The target is a bacterial replication protein.

Target sequence: MNALLMAMCFYYDPLSNKVLRSLREIALECGLATKSLSGEVSITRAIRALESLEKDFEFVACSSDCYSTAEIFFTPKLFEFLGVFPLSLSEARLKCLAAKNSGRESAADII

Starting binder: NNMSKEELKRKLFEYHVGILFTLLQVERKTKDKKVKERIKEMMEEVRKLQKRVEVGDLSKKELEEILKKFKEYAKIVEEMEENQ

Modelled complex:
Amino acid sequence: MNALLMAMCFYYDPLSNKVLRSLREIALECGLATKSLSGEVSITRAIRALESLEKDFEFVACSSDCYSTAEIFFTPKLFEFLGVFPLSLSEARLKCLAAKNSGRESAADII
Amino acid sequence: NNMSKEELKRKLFEYHVGILFTLLQVERKTKDKKVKERIKEMMEEVRKLQKRVEVGDLSKKELEEILKKFKEYAKIVEEMEENQ
């Protein structure tokens, strides 16, 4: 599913090389979460998608096999696939965040 | 038509990622060589257009024209995905 990869690109932080959202948060935002009859939220579709991105496509590296809590990193293979440099991804996202926020998000790198 | 260049570039990037990944998923599932070749051609065109967006000093109008192409590509790749 493409929604997971797009959300991870949006929350990717080049300084830490991490996706700054948990898989659970992303799954809820992307509509990959399902609610059981008991009201339990399931992210099985998101877990399967993330596992595929790591093991089948090698676009991400996860800190553990417990995907719901793992840290998610992007690989050079993903950037080659997209045809972009890592800096280009981060610059576009940072500019977009700065434009939408009332200036608060620049506080992380205050000069 | 009131989107800034920065907002246009963000949308273009989002479409670019979605189109490429959908094409990759279809390419991996299909056994039809003609479809695989079509997919590779579309992927290269999408990468080429996105490189112009990121490297070129394009006008707002030029960015909007590429966005129209990406929206058309998004429809095509969704149909290709449904036919697999």
């Amino acid at each position: 599913m493409n929604a997971l990869l797009m959300a991870m690109c949006f929350y990717y932080d080049p300084l830490s090389n991490k996706v700054l959202r948990s898989l659970r948060e992303i799954a809820l935002e992307c509509g990959l979460a399902t609610k059981s009859l008991s009201g339990e939220v399931s992210i099985t579709r998101a877990i399967r998608a993330l596992e595929s991105l790591e093991k089948d496509f090698e676009f991400v590296a996860c800190s553990s096999d417990c995907y719901s809590t793992a840290e998610i990193f992007f690989t050079p293979k993903l950037f080659e696939f997209l045809g972009v440099f890592p800096l280009s991804l981060s610059e576009a996202r940072l500019k977009c965040l700065a434009a939408k926020n009332s200036g608060r998000e620049s506080a992380a790198d205050i000069i | 038509n009131n989107m800034s260049k920065e907002e246009l570039k963000r949308k273009l990037f989002e479409y670019h990622v979605g189109i490429l990944f959908t094409l990759l998923q279809v390419e991996r599932k299909t056994k039809d060589k003609k479809v695989k070749e079509r997919i590779k051609e579309m992927m290269e065109e999408v990468r080429k257009l996105q490189k112009r967006v990121e490297v070129g000093d394009l006008s707002k109008k030029e960015l909007e024209e590429i966005l129209k192409k990406f929206k058309e590509y998004a429809k095509i790749v969704e149909e290709m995905e449904e036919n697999q």

All structures and outcomes described here are computed predictions, and none has been measured in an experiment.

## Step 1: F21Y

Is the binder change F21Y predicted to weaken binding? No, binding looks unaffected, so the starting design remains the reference, the design to beat. On the binder's first helix, F21 lies against target M1, N2, L5, L53, F57 and F59. Tyrosine keeps only M1, N2 and L53, and binder T22 loses its hydrogen bond to target N2. A new salt bridge from binder E6 to target K95 may compensate.

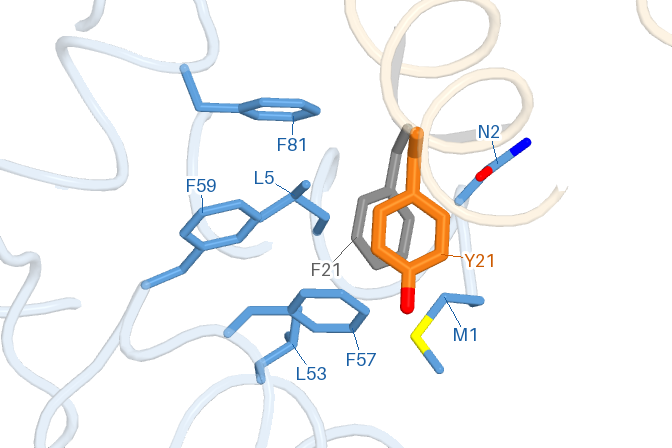
F21Y, with the old side chain gray, the new one orange and target residues including M1, N2, L53 and F57 blue. Here and below, any dashes link polar atoms that lie close in one sampled model; the text follows the consensus of the predictions, so the two can differ.

## Step 2: L24Q

With L24Q, would you expect a stronger or weaker binder? Weaker, and the change is dropped. The first-helix leucine nestles against target F57, F59 and F81, whereas glutamine reaches only F81. A polar amide probably suits these aromatic rings poorly.

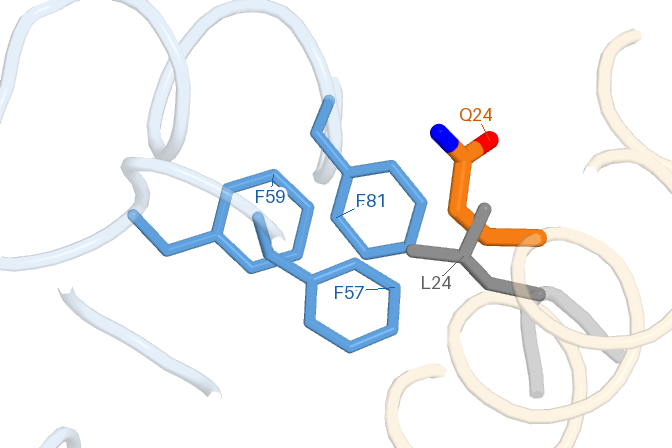
L24Q beside target F57, F59 and F81.

## Step 3: G18D and E54A

Which is predicted to bind more tightly, the reference or the variant with G18D and E54A? The variant, which becomes the reference. On the first helix, G18 only grazes target N2 and M6, while aspartate rests against M6 and hydrogen-bonds to N2, including through backbone. On the second helix, E54A gives up contact with target V84. Binder R10 also gains target F10. The bonds to N2 are a plausible source of the gain, but neither change is tested alone.

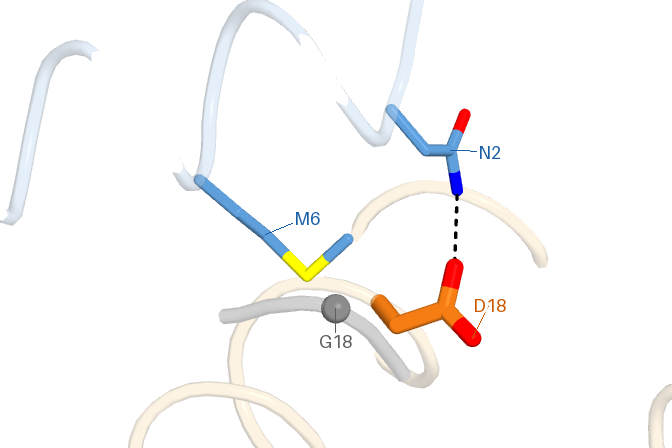
G18D beside target N2 and M6.

## Step 4: L24F and R47L

Would you keep or drop a variant with L24F and R47L? Drop it; predicted binding suffers. F24 meets the same target rings as leucine. On the second helix, R47 hydrogen-bonds to the backbone of target F81, which a leucine side chain cannot do. Binder R10 also loses target F10. Either the missing bond or the extra bulk at 24 could be responsible.

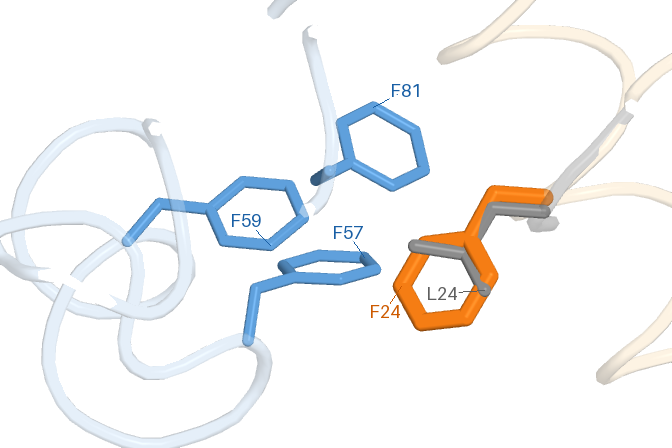
L24F beside target F57, F59 and F81.

## Step 5: F13H

Does F13H improve modelled binding, or is it a liability? Neither; it is neutral, and F13 stays. Histidine preserves this first-helix contact with target C9 and adds packing and a hydrogen bond to the backbone at target I111. Binder E14 gains target M6 while binder V17 loses target L82, so gains and losses may cancel.

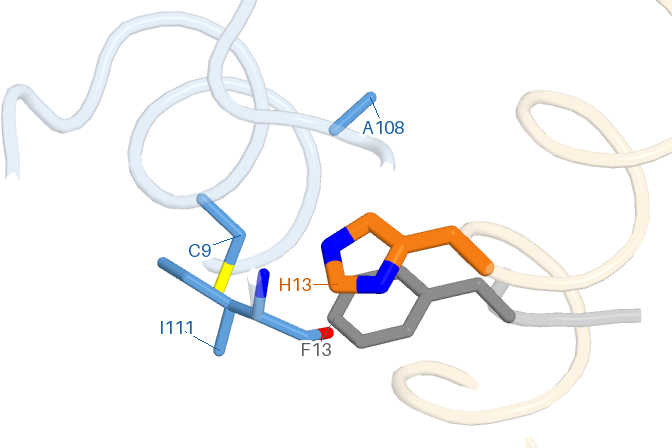
F13H with target C9, A108 and I111.

## Step 6: Q25N

Is Q25N expected to enhance or reduce affinity? To reduce it, so Q25 stays. This first-helix glutamine hydrogen-bonds to target N2. Asparagine, one carbon shorter, seems unable to span the gap and merely brushes target N2 and F57. Binder V17 also loses target L82.

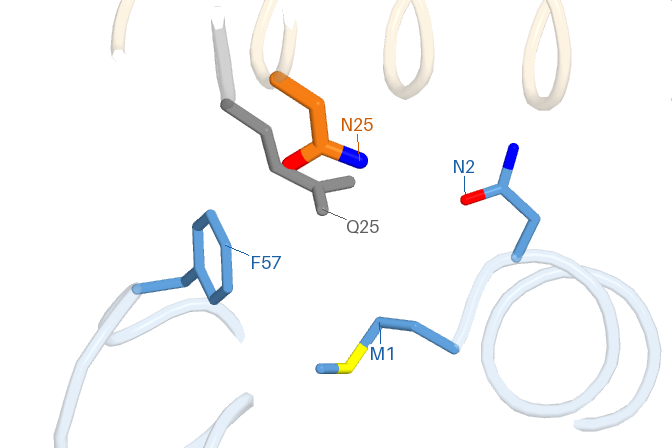
Q25N with target M1, N2 and F57.

## Step 7: F21R and R28A

Are F21R and R28A together predicted to weaken binding? Yes, greatly, and both are dropped. In the reference, F21 occupies a largely nonpolar patch, and R28, further along the first helix, leans on target F57. The variant cannot be placed reliably on the target, so its contacts are unknown. Burying a charge at 21 is a likely cost, though its effect is not separated from that of R28A.

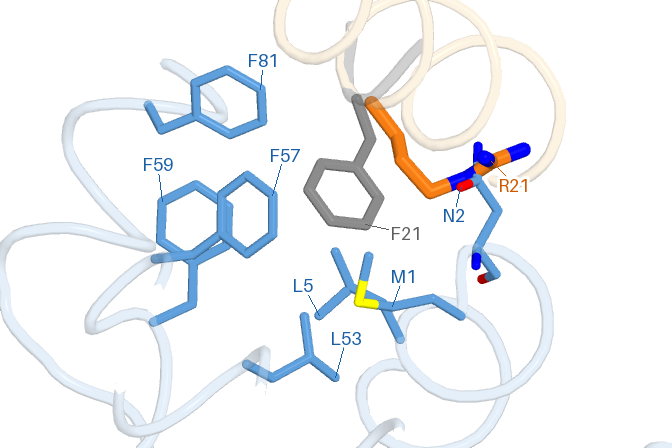
F21R, with the variant laid onto the earlier design's pose, among target residues including L5, L53, F57 and F59.

## Step 8: R28L

Would you expect R28L to make a stronger or weaker binder? Neither; it is comparable, and R28 stays. Leucine touches target F57 just as arginine does, suggesting that this contact needs no positive charge.

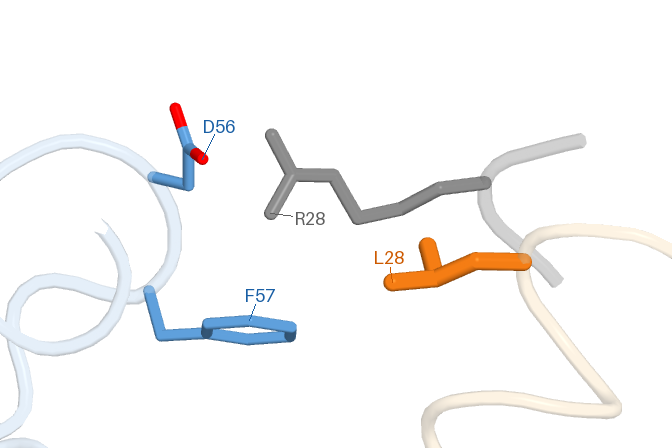
R28L beside target D56 and F57.

## Step 9: H16Q and R47F

Compare the variant carrying H16Q and R47F with the reference: which is predicted to bind more tightly? The reference, which stands. On the first helix, Q16 keeps histidine's hydrogen bond to the backbone of target L82 but loses the packing there. F47 trades the hydrogen bond to target F81 for packing. Binder F21 gains target F81, but binder R10, V17 and D18 lose target F10, L82 and M6, respectively. Neither change can be singled out.

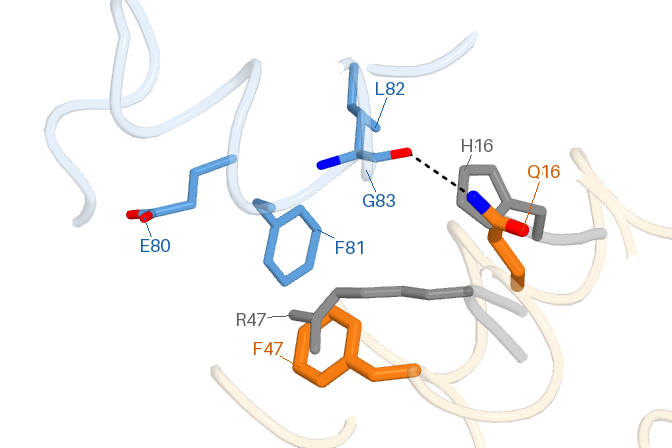
R47F and H16Q with target E80, F81, L82 and G83.

## Step 10: Q25Y and R28M

Would you keep Q25Y with R28M, or drop the pair? Drop it; predicted binding suffers badly. M28 still meets target F57, but Y25 loses the hydrogen bond to target N2 and finds no stable partner. Binder D18 loses its backbone hydrogen bond to N2 as well, and packing shifts elsewhere. Disrupted bonding around N2 is a reasonable explanation, although the changes are only tested together.

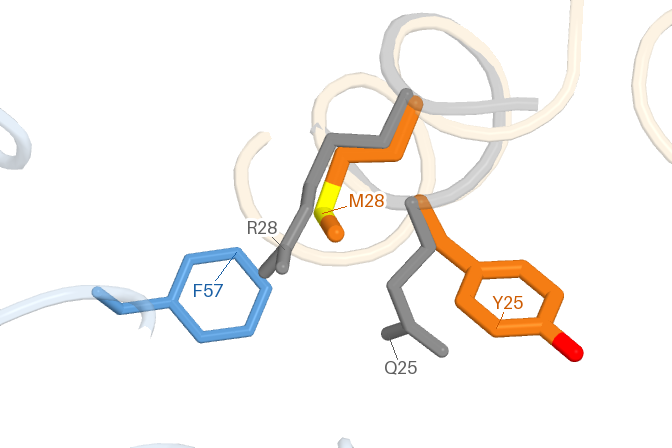
R28M and Q25Y near target F57, with the old binder laid onto the new pose.

## Step 11: K51Q

Is K51Q predicted to improve binding or be a liability? It improves binding and joins the reference. Like lysine, this second-helix glutamine lies against target F85, and it adds a hydrogen bond to the backbone of target G83. A neutral amide appears well suited to this loop's backbone.

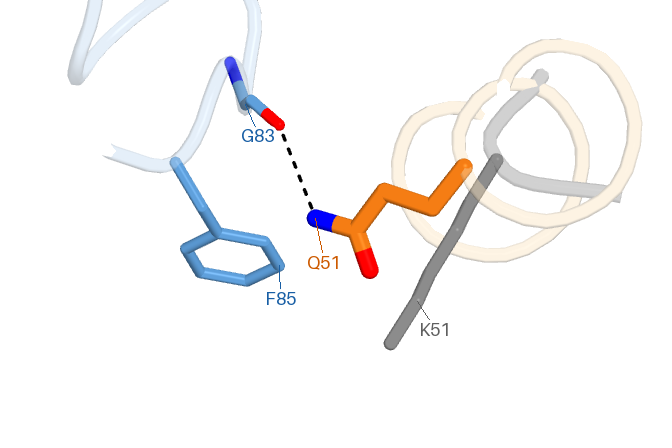
K51Q beside target G83 and F85.

## Step 12: E14M

Is E14M expected to raise or lower affinity? To raise it, and the change is carried forward. The first-helix glutamate hardly reaches target M6. Methionine spreads across target M6, C9 and F10, and binder V17 gains C9 too. A long, flexible, nonpolar chain probably matches this hydrophobic helix face better than a carboxylate.

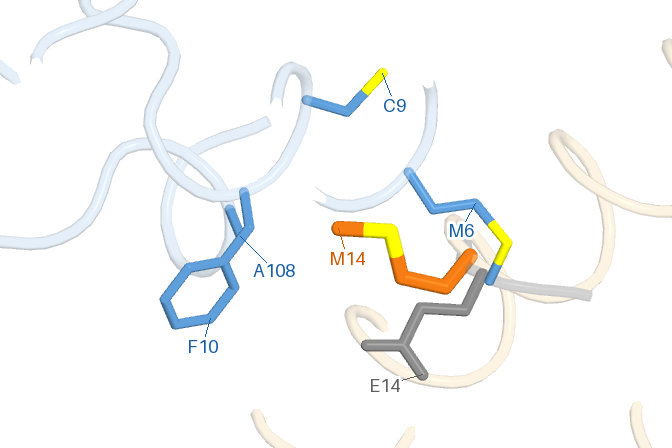
E14M with target M6, C9, F10 and A108.

## Step 13: F13I and R47Y

Do F13I and R47Y weaken modelled binding? Yes, and neither is kept. I13 holds target I111 but loses C9. Y47 retains the hydrogen bond to the backbone of target F81 and adds packing there, yet binder M43 loses F81 and binder Q51 loses its bond to target G83. Binder E6 also sits near the like-charged target D109. The tyrosine ring may disturb its neighbours, but F13I could matter as much.

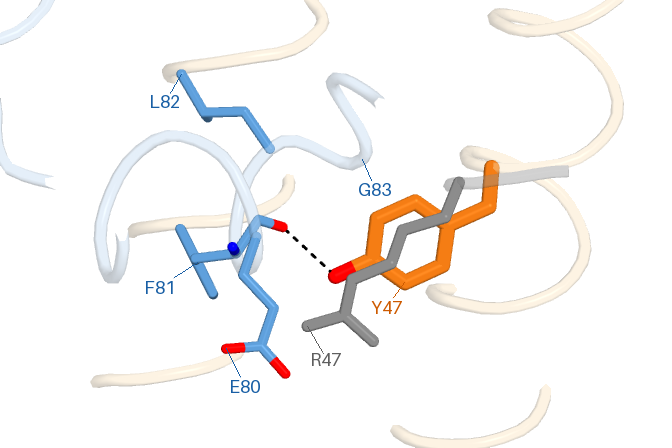
R47Y with target E80, F81, L82 and G83.

## Step 14: K33E

If K33E is made, is the predicted binding stronger or weaker? Neither; it is comparable, and K33 stays. This second-helix position makes no lasting target contact with either side chain, which probably explains why reversing its charge matters so little.

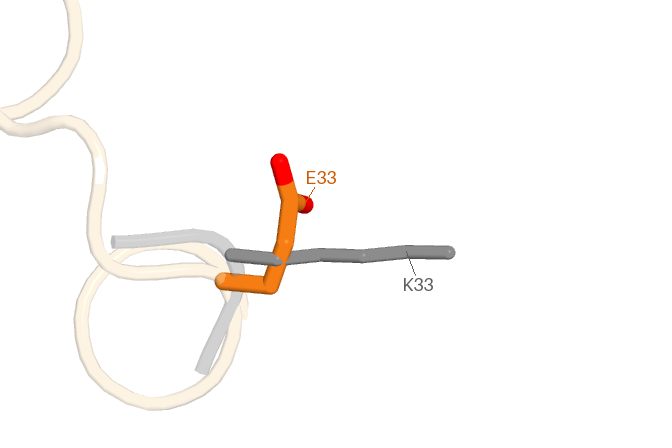
K33E, with no target residue close enough to be drawn.

## Step 15: E6D and L20R

Which is computed to bind more tightly, the variant with E6D and L20R or the reference? The reference, by far, so both first-helix changes are dropped. Position 6 only skims target D109 either way. L20 sits against target F81 and L82, while arginine keeps F81, hydrogen-bonds to its backbone and loses L82. Despite some new packing elsewhere, binder H16 and R47 lose their bonds to the target backbone. A long, charged chain at 20 may unsettle this region, though E6D cannot be excluded.

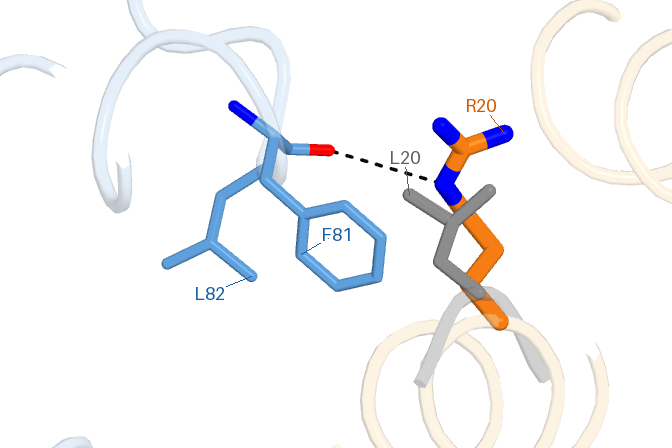
L20R beside target F81 and L82.

## Step 16: L20F

Would you keep or drop L20F? Drop it; predicted binding falls sharply. Phenylalanine still meets target F81 and L82, so its own contacts do not explain the result. Further along, binder R10 loses its salt bridge to target D109, and binder M14 and V17 lose target C9 and M6, respectively, while new contacts form with target F10 and F74. The larger ring may shift how the helix sits.

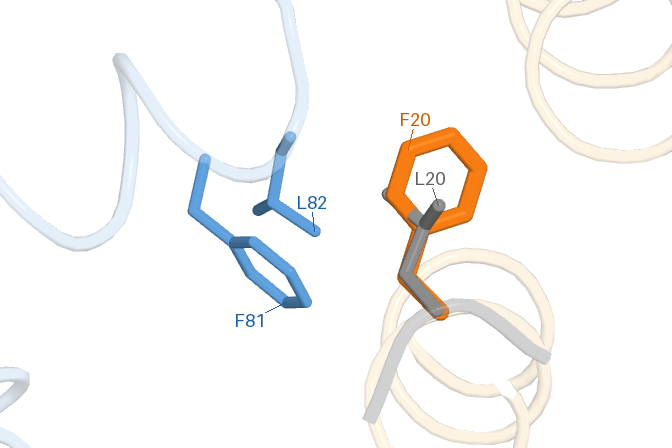
L20F beside target F81 and L82.

## Step 17: R28K

Does R28K help or hurt predicted binding? Neither; it is neutral, and the reference stands. Lysine rests on target F57 as arginine and leucine do, so a stretch of hydrocarbon seems to be enough.

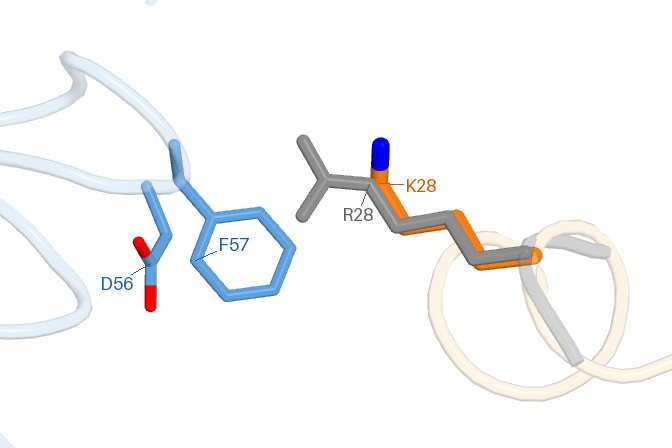
R28K beside target D56 and F57.

## Step 18: M14V

Is M14V expected to enhance or reduce affinity? To reduce it, so M14 stays. Valine keeps target M6 but loses C9 and F10. Binder R28 gains a salt bridge to target D56 and binder R47 gains target L82, apparently without making up the loss. Position 14 seems to need reach as well as nonpolar character.

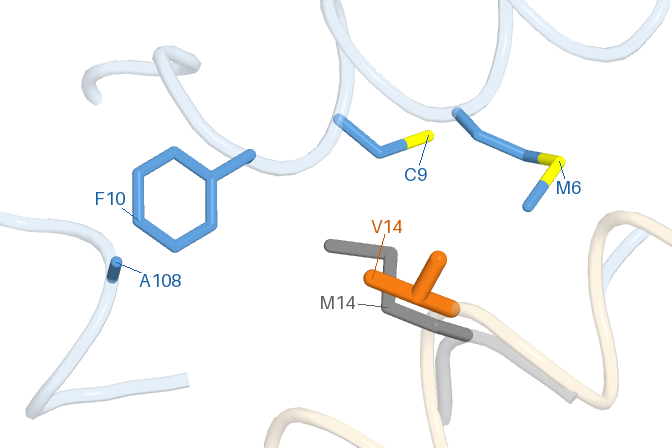
M14V with target M6, C9, F10 and A108.

## What this target wants

The best design carries E14M, G18D, K51Q and E54A. It is predicted to bind far better than the start, with a confidently modelled interface.

Final binder: NNMSKEELKRKLFMYHVDILFTLLQVERKTKDKKVKERIKEMMEEVRKLQQRVAVGDLSKKELEEILKKFKEYAKIVEEMEENQ

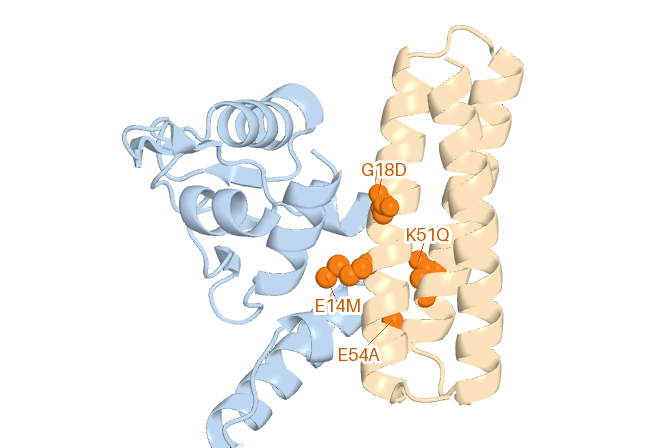
The whole final complex, with the target pale blue, the binder pale orange and side chains that differ from the start as orange spheres.

The predictions favor a hydrophobic face on the binder's first helix. A long, nonpolar M14 covers target M6, C9 and F10, with binder F13 and V17 alongside. Binder L20 fits against target F81 and L82, while binder F21 and L24 meet the aromatic patch around target F57 and F59.

Around this core, they favor well-placed hydrogen bonds: binder D18, T22 and Q25 to target N2, and binder H16, R47 and Q51 to the backbone of target L82, F81 and G83, respectively. Binder R10 adds a salt bridge to target D109.

The binder appears to tolerate histidine at 13, tyrosine at 21, leucine or lysine at 28 and a charge reversal at 33. The predictions argue against a short side chain at 14 or 25, a bulky ring at 20 and a polar amide at 24. Arginine at 20 or 21, tyrosine at 25 and replacements for R47 also look unfavorable, although each appears only alongside another change.